# Antibody Fv variants against a DUF7848 domain-containing protein

The target was a DUF7848 domain-containing protein from Actinomycetes, possibly a single domain of it.

Target sequence: MLNWTISHDSAPDAPPTRHMFRCLGEDEDGKPCGAEGPVVEDFQEAQCWPFEHLREHQDHRSFAHVAEVPWLMIPEEEPS

Starting Fv, numbered sequentially along each chain: VH: EVQLQQSGPVLVKPGASVKISCKASGYDFTYLNMHWVRQSNGKSLEWIGRIVPYDGGTSYKHNFKDKASLTVDKSSSTAYMELHSLTSEDSAVYYCARFLFSYWGQGTTLTVSS VL: QAVVTQESALTTSPGETVTLTCRSSTGAVTTKNMPNWVQEKPDHLFTGLIAGTSFRLPGVPARFSGSLIGDKAALTITGAQTEDEAIYFCALYFNTVDVFGGGTKLTVL

The predicted pose of the binder on its target:
């Protein structure tokens, strides 16, 4: 049985990190908004959507940043 | 790369209607609002309205509520603006602009002439 | 209806700092007006610069910054370049609608 570790997958062919923002505000009737912006690879681009959402919902100031970061399980080898 | 490709120039007579298209590429069309803006005499900009592609919801500046109708076709990533009851005062260059006015189409020249 | 007012024209020199302003007829500009700044270069080349008062849009050079100064929204170009010669529009948000200013022609000599 191999010993396993986990690390960030930085290989050239790794999936990219992806970013999205989710609204944590509530509508006027008290229902959670839960709206989500687009999933994008550039964090600064992901930050744009909350500004557009705020135009439509000026009291929705709270957001979650959701990131999907690739990680890799790596087997350890024993010294010979 | 984000691109907004608009339909070509239009020459019509007063009283006509016209439909201008704006095809989006390089981003997820359904998540980001599309604005429409016109520029008269190469000078001032007037915001016409915006559409939410996800559900088709619209907002219009008051003076354009009866002039413009905004729609989308999500399957082709295309936004449309229909302009009604055209007069010579509607002659302008019309632009689509992605949310936050970040990227703009190349413009569609509308000429309304007798 | 709100009127948004900008300087008609400003002249600066390469390397200088210049500030463009954006005023509302309804009163002081606040963050609720979500000021946007847009650049128009020749041949109708429009590009967004700033959103939500001070958020620099992706790809916009760091010399462009947005702020509120007194009762106005402001766009500051720190170290102007000859390529910054353009027309600059602001847009202010008023409860579901955007209103553009008349634009400022910036000349860099």
């Amino acid at each position: 049985m191999l010993n396993w570790t986990i690390s960030h997958d930085s290989a050239p062919d790794a999936p990219p990190t992806r970013h999205m923002f989710r609204c944590l505000g509530e509508d006027e009737d008290g229902k959670p908004c839960g709206a989500e912006g687009p999933v994008v690879e550039d964090f600064q681009e992901a930050q744009c959507w909350p500004f557009e959402h705020l135009r439509e919902h000026q009291d929705h100031r709270s957001f979650a940043h959701v990131a999907e970061v690739p990680w890799l399980m790596i087997p350890e080898e024993e010294p010979s | 790369e984000v691109q907004l490709q608009q339909s070509g120039p239009v020459l019509v007579k007063p009283g006509a209607s016209v439909k201008i298209s704006c095809k989006a590429s390089g981003y997820d069309f359904t998540y980001l609002n599309m604005h429409w803006v016109r520029q008269s005499n190469g000078k001032s900009l007037e915001w016409i309205g915006r559409i939410v592609p996800y559900d088709g919801g619209t907002s219009y500046k008051h003076n354009f509520k009866d002039k413009a109708s905004l729609t989308v076709d999500k399957s082709s990533s295309t936004a449309y603006m229909e302009l009604h009851s055209l007069t010579s005062e509607d002659s302008a260059v019309y632009y689509c602009a992605r949310f936050l006015f970040s990227y703009w189409g190349q413009g569609t020249t509308l000429t309304v002439s007798s | 209806q709100a009127v948004v007012t900008q300087e008609s024209a400003l002249t600066t020199s390469p390397g200088e700092t210049v500030t463009l302003t954006c005023r509302s007829s309804t009163g002081a500009v606040t963050t609720k007006n979500m000021p946007n700044w847009v650049q128009e270069k020749p041949d109708h080349l429009f590009t967004g610069l700033i959103a939500g008062t001070s958020f620099r849009l992706p790809g916009v050079p760091a010399r462009f910054s947005g702020s509120l100064i007194g009762d106005k929204a402001a766009l500051t170009i720190t170290g102007a370049q000859t390529e910054d010669e353009a027309i600059y529009f602001c847009a202010l948000y008023f409860n579901t609608v955007d209103v553009f200013g008349g634009g400022t022609k910036l000349t860099v000599l």

All structures and binding changes described here came from computation, and none was checked by measurement.

1. This variant combined heavy-chain Tyr31Phe with light-chain Leu57Val. The tyrosine, in CDR-H1, lay against target loop residues Glu36, Gly37 and Pro38, while the CDR-L2 leucine grazed target Gln44 and Cys48. The pair was predicted to weaken binding, and the starting design remained the running best. The model could not place the variant reliably, so it was unclear whether the missing hydroxyl or the shorter aliphatic side chain mattered.

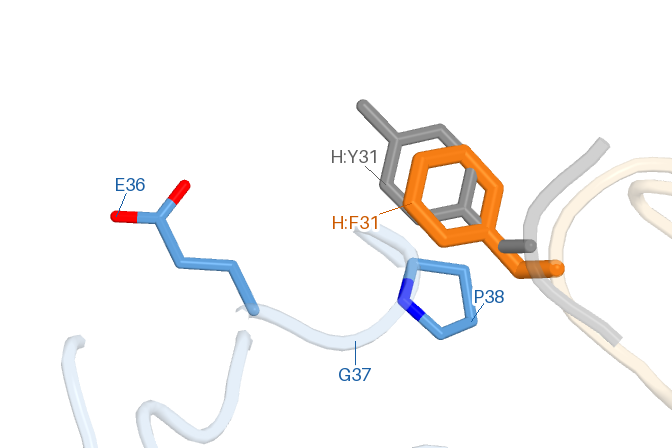
Heavy-chain Tyr31Phe beside target Glu36, Gly37 and Pro38, with the old side chain gray, the new one orange and target residues blue, as in all the close-ups. Throughout, dashed lines are the polar contacts of just the one model drawn; only those that persist from model to model count as bonds in the text.

2. Light-chain Leu57Val was next paired with light-chain Tyr93Arg. Leu57 was peripheral, but Tyr93, in CDR-L3, rested on the helical target residue Arg55 and hydrogen-bonded to its backbone. By the model, the variant was less likely to bind, and it was dropped. No dependable pose emerged. Setting one arginine beside another may have been repulsive, though the valine could also have contributed.

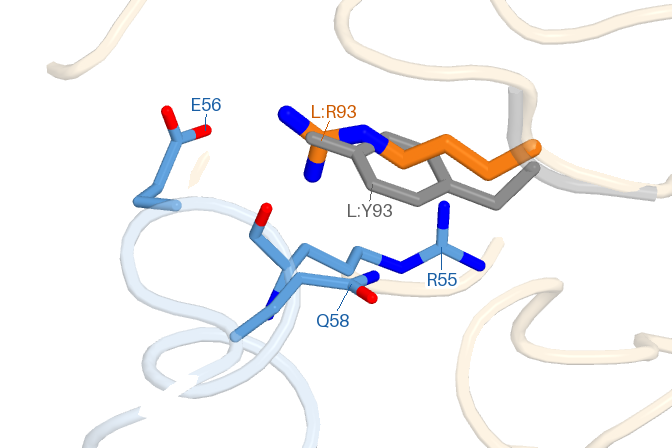
Light-chain Tyr93Arg, overlaid on the earlier design's pose, with target Arg55, Glu56 and Gln58.

3. Light-chain Tyr93Leu and Asp98Asn altered the CDR-L3 residues that held target Arg55, the tyrosine by packing and a backbone hydrogen bond, the aspartate by a salt bridge. The result was a predicted loss, leaving the running best unchanged. The binding geometry was uncertain, but leucine has no hydroxyl and asparagine no charge, so both polar links to the arginine were probably compromised.

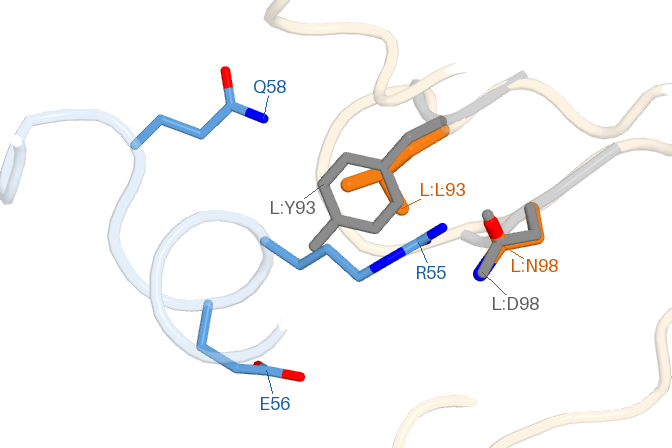
Light-chain Tyr93Leu and Asp98Asn, overlaid on the earlier design's pose, with target Arg55, Glu56 and Gln58.

4. The replacements here were light-chain Ala51Tyr and Tyr93Pro. The alanine, a framework residue, just reached target Phe51, and the tyrosine engaged target Arg55. This variant was predicted to bind worse and was set aside. With no trustworthy complex to inspect, two explanations remained open: a large ring may have crowded the alanine's space, or proline may have distorted CDR-L3 while removing the tyrosine's contacts.

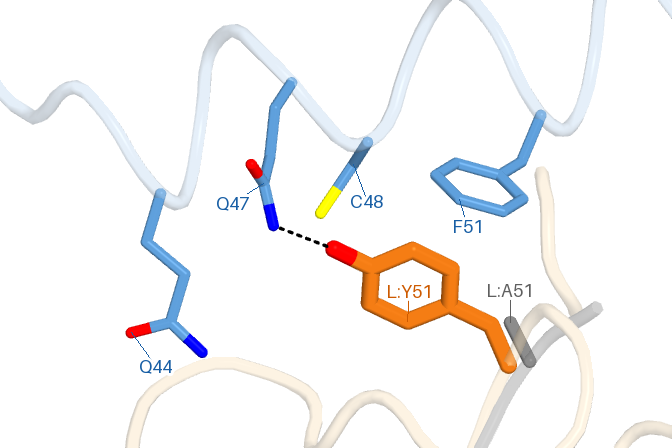
Light-chain Ala51Tyr with target Gln44, Gln47, Cys48 and Phe51.

5. Light-chain Met34Tyr and Phe55Leu changed the residues around target Phe51. The CDR-L1 methionine touched target Phe51, Leu54 and Arg55, and the CDR-L2 phenylalanine covered target Gln47, Cys48 and Phe51. The model had this variant binding more weakly, so neither replacement was kept. Its position on the target was unresolved. Leucine may have covered the helix less well than a flat ring, or the tyrosine hydroxyl may have suited the largely nonpolar patch poorly.

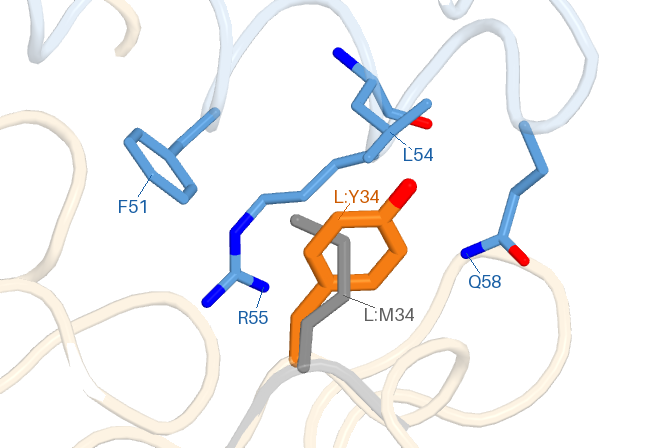
Light-chain Met34Tyr, overlaid on the earlier design's pose, with target Phe51, Leu54, Arg55 and Gln58.

6. Heavy-chain Leu32Thr and Leu100Ala made two side chains smaller. Leu32, in CDR-H1, contacted target Pro38, and Leu100, in CDR-H3, sat against target Cys48, Phe51 and Glu52. Binding was predicted to weaken, and the variant was discarded. The model settled on no clear arrangement. A gap left by alanine at the middle of the interface was a plausible cause, although the threonine's share was unknown.

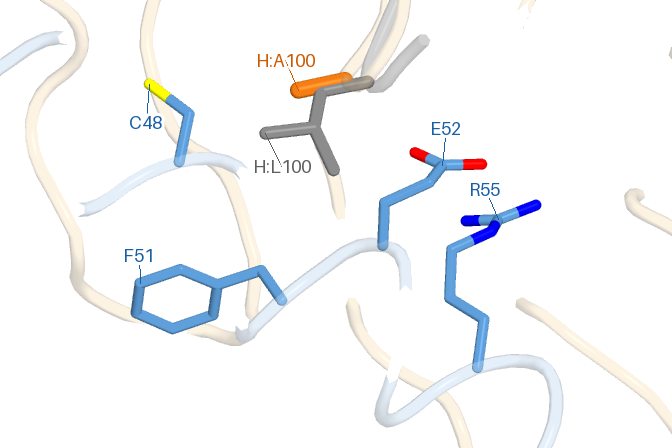
Heavy-chain Leu100Ala with target Cys48, Phe51, Glu52 and Arg55.

7. Light-chain Met34Ile was combined with light-chain Pro58Asn. The methionine lay on target Phe51, Leu54 and Arg55, and the CDR-L2 proline met the same helix at target Gln44, Glu45 and Cys48. The combination was less likely to bind, by the model, and the starting design stayed in place. The pose was too uncertain to interpret. Branched isoleucine may have lacked methionine's reach, and asparagine would have given up proline's rigidity and nonpolar surface.

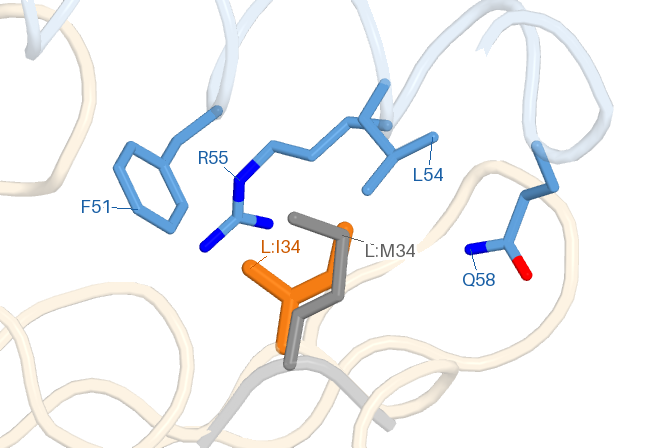
Light-chain Met34Ile, overlaid on the earlier design's pose, with target Phe51, Leu54, Arg55 and Gln58.

8. Heavy-chain Leu32His was made alone, at a position where the leucine had packed against target Pro38. It was predicted to strengthen binding, and the variant became the running best. The histidine kept the Pro38 contact, reached target Trp49 and hydrogen-bonded to target Glu52. Heavy-chain Asn33 switched to a backbone hydrogen bond with that glutamate, while heavy-chain Tyr31 lost target Glu36 and heavy-chain Phe99 lost target Trp49. The gain probably arose because an imidazole ring can both pack and donate a hydrogen bond to a carboxylate, whereas leucine can only pack.

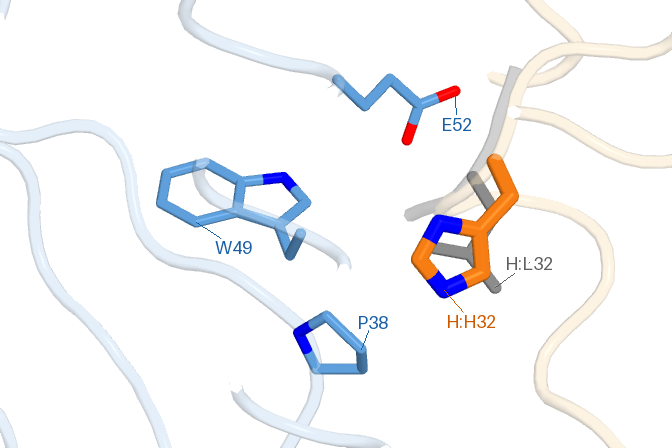
Heavy-chain Leu32His with target Pro38, Trp49 and Glu52.

9. Light-chain Lys32Ser and Pro58Ile were added to the new running best. The CDR-L1 lysine made a backbone hydrogen bond with target Gln58, and the proline touched target Gln44 and Cys48. The variant was predicted to bind worse and was not retained. Serine preserved the hydrogen bond, while isoleucine contacted target Gln44 and Glu45 but no longer Cys48. Losing that packing may have been costly, as may removing a positive charge from a binder facing an acidic target.

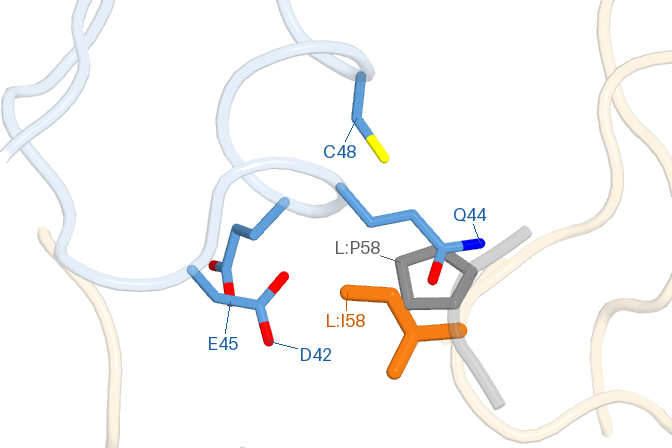
Light-chain Pro58Ile with target Asp42, Gln44, Glu45 and Cys48.

10. This variant carried heavy-chain Leu100Ile and light-chain Phe55Trp. Both original residues contacted target Cys48 and Phe51, and the phenylalanine also met target Gln47. A predicted loss followed, so the running best stood. Tryptophan kept the phenylalanine's partners, but isoleucine packed only on target Phe51. Heavy-chain Phe99 shifted from target Cys48 toward Arg55, heavy-chain His32 left target Pro38, and light-chain Arg56 lost its backbone hydrogen bond to target Gln44. These shifts suggested that the patch was sensitive to shape as well as hydrophobicity.

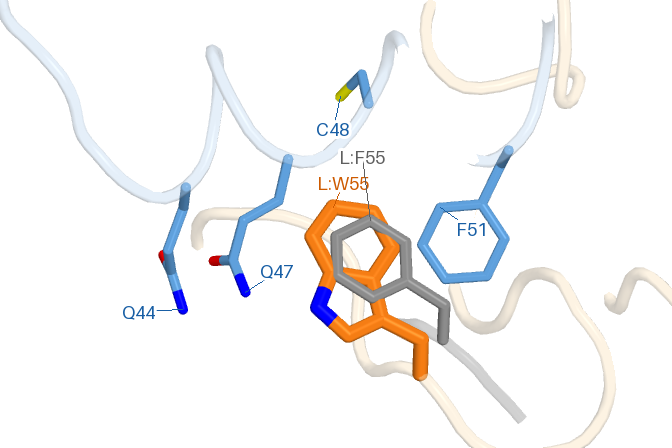
Light-chain Phe55Trp with target Gln44, Gln47, Cys48 and Phe51.

11. Heavy-chain Phe99Asn came with light-chain Thr96Lys. The CDR-H3 phenylalanine lay against target Cys48 and Glu52, and the CDR-L3 threonine had no persistent contact. The variant was predicted to bind more tightly, and both replacements entered the running best. Asparagine packed on target Glu52 and hydrogen-bonded to it, while lysine came just within reach of target Glu56. Heavy-chain His32 stopped packing on target Pro38 and Trp49, as did heavy-chain Asn33 on target Glu52. An amide may have suited the carboxylate better than a nonpolar ring, and the added charge may have helped, but neither replacement was tested alone.

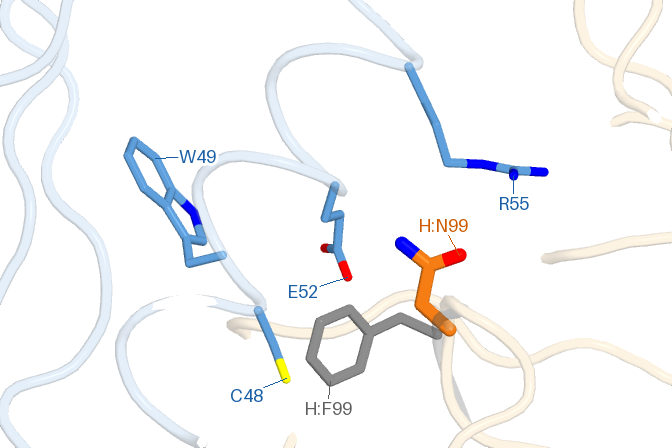
Heavy-chain Phe99Asn with target Cys48, Trp49, Glu52 and Arg55.

12. Heavy-chain Tyr31Met and His32Lys changed adjacent CDR-H1 positions. The tyrosine rested on target Gly37 and Pro38, and the histidine now only brushed target Pro38, Glu45 and Glu52. The model predicted weaker binding, and neither was carried forward. Methionine kept the loop contacts, lysine formed a salt bridge with target Glu45, and heavy-chain Asn33 regained packing and a hydrogen bond at target Glu52. The contacts therefore did not explain the loss, although two flexible side chains may have been costlier to hold in place than two rings.

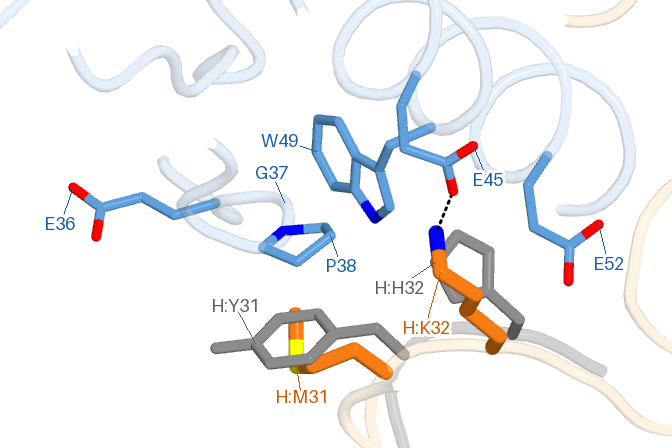
Heavy-chain Tyr31Met and His32Lys with target Glu36, Gly37, Pro38, Glu45, Trp49 and Glu52.

13. Light-chain Pro58Ile and Tyr93Arg, previously tried with other partners, were combined. The proline contacted target Gln44 and Cys48, and the tyrosine still held target Arg55. This variant was predicted to bind far worse and was rejected. No reliable complex was obtained. Disturbing both ends of the helix contact at once may have accounted for the size of the loss.

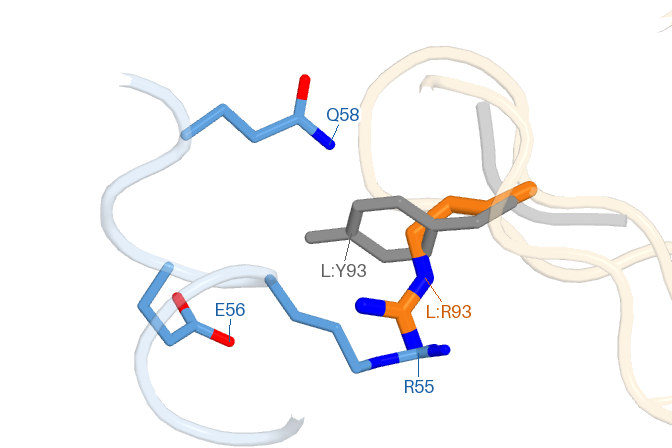
Light-chain Tyr93Arg, overlaid on the earlier design's pose, with target Arg55, Glu56 and Gln58.

14. Heavy-chain Tyr103His was paired with light-chain Tyr93Thr. The first tyrosine, in CDR-H3, grazed target Glu45, and the second packed on target Arg55 and bonded to its backbone. The outcome was a large predicted loss, and the running best was kept. Histidine made no lasting contact. Threonine hydrogen-bonded to target Arg55 but did not pack against it, and heavy-chain Asn33 recovered its packing and hydrogen bond at target Glu52. A hydroxyl alone seemed a poor substitute for the light-chain tyrosine's ring, though the histidine may have shared responsibility.

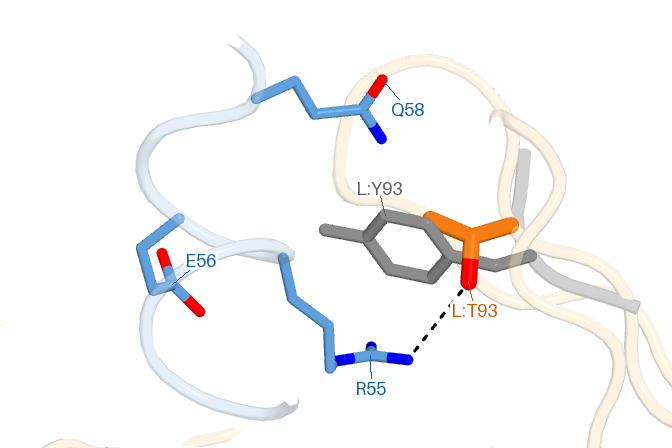
Light-chain Tyr93Thr with target Arg55, Glu56 and Gln58.

15. The replacements were heavy-chain Tyr54Lys and light-chain Met34Phe. The CDR-H2 tyrosine made no steady contact, and the methionine at this stage touched target Leu54 and Arg55. By the model, this variant was more likely to bind, and it became the running best. Phenylalanine packed on target Phe51 and Arg55, while the lysine stayed clear of the target. Light-chain Lys32 gained packing on target Gln58, light-chain Tyr93 moved its hydrogen bond from the target Arg55 backbone to Glu56, and heavy-chain Arg50 lost its salt bridge with that glutamate. Aromatic packing was a plausible reason, but long-range attraction from the lysine could not be excluded. The predicted loss with tyrosine in variant 5 could have reflected its hydroxyl or the accompanying replacement.

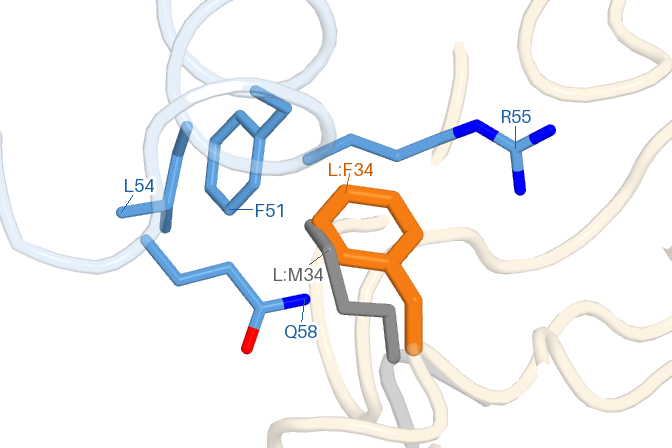
Light-chain Met34Phe with target Phe51, Leu54, Arg55 and Gln58.

16. Light-chain Phe55Ile was made alone, replacing the ring that covered target Gln47, Cys48 and Phe51. It was predicted to weaken binding and was not kept. Isoleucine retained target Gln47 and Phe51 but lost Cys48. Heavy-chain Arg50 regained its salt bridge with target Glu56, and light-chain Tyr93 returned its hydrogen bond from that glutamate to the target Arg55 backbone. Together with the leucine and tryptophan variants, this suggested that the site preferred a flat ring of phenylalanine's size.

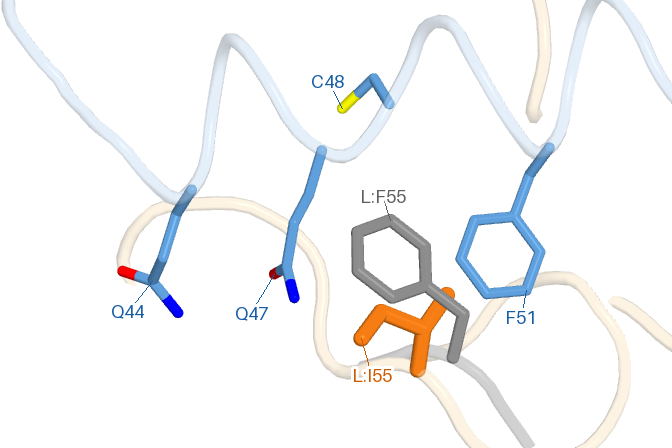
Light-chain Phe55Ile with target Gln44, Gln47, Cys48 and Phe51.

Variant 15 was the best overall, carrying heavy-chain Leu32His, Tyr54Lys and Phe99Asn with light-chain Met34Phe and Thr96Lys. It was predicted to bind far better than the starting design, although its modelled interface was only moderately certain.

Final Fv: VH: EVQLQQSGPVLVKPGASVKISCKASGYDFTYHNMHWVRQSNGKSLEWIGRIVPKDGGTSYKHNFKDKASLTVDKSSSTAYMELHSLTSEDSAVYYCARNLFSYWGQGTTLTVSS VL: QAVVTQESALTTSPGETVTLTCRSSTGAVTTKNFPNWVQEKPDHLFTGLIAGTSFRLPGVPARFSGSLIGDKAALTITGAQTEDEAIYFCALYFNKVDVFGGGTKLTVL

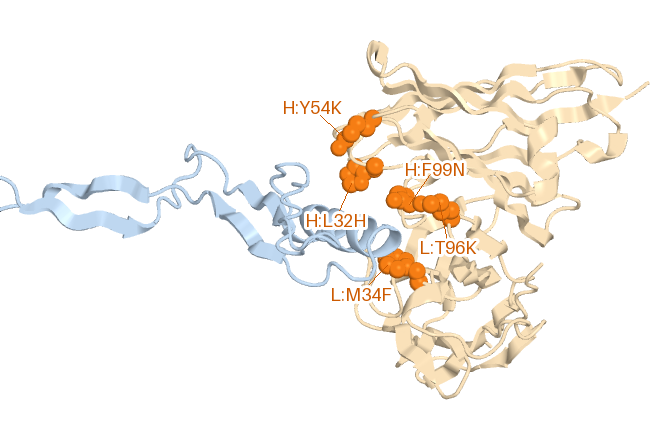
The whole final complex, with the target pale blue, the binder pale orange and side chains that differ from the start as orange spheres.

The predictions favored close nonpolar packing on the target helix around Cys48 and Phe51, supplied by heavy-chain Leu100 and light-chain Phe34, Phe55 and Pro58. They favored compact hydrogen-bond donors at target Glu52, namely heavy-chain His32 and Asn99. Target Arg55 was best served by the rings of light-chain Phe34 and Tyr93, the latter also bonding to target Glu56, and by the negative charge of light-chain Asp98. At the edges, heavy-chain Tyr31 covered target Gly37 and Pro38, heavy-chain Arg98 formed a salt bridge with target Glu45, and light-chain Arg56 and Lys32 made backbone hydrogen bonds with target Gln44 and Gln58, respectively.

The predictions argued against replacing light-chain Tyr93 or Pro58, resizing light-chain Phe55, and shortening or reshaping heavy-chain Leu100. They also showed that an extra salt bridge did not guarantee a gain. Only heavy-chain Leu32His and light-chain Phe55Ile were tested singly, so the other preferences remained inferences from paired replacements and modelled contacts.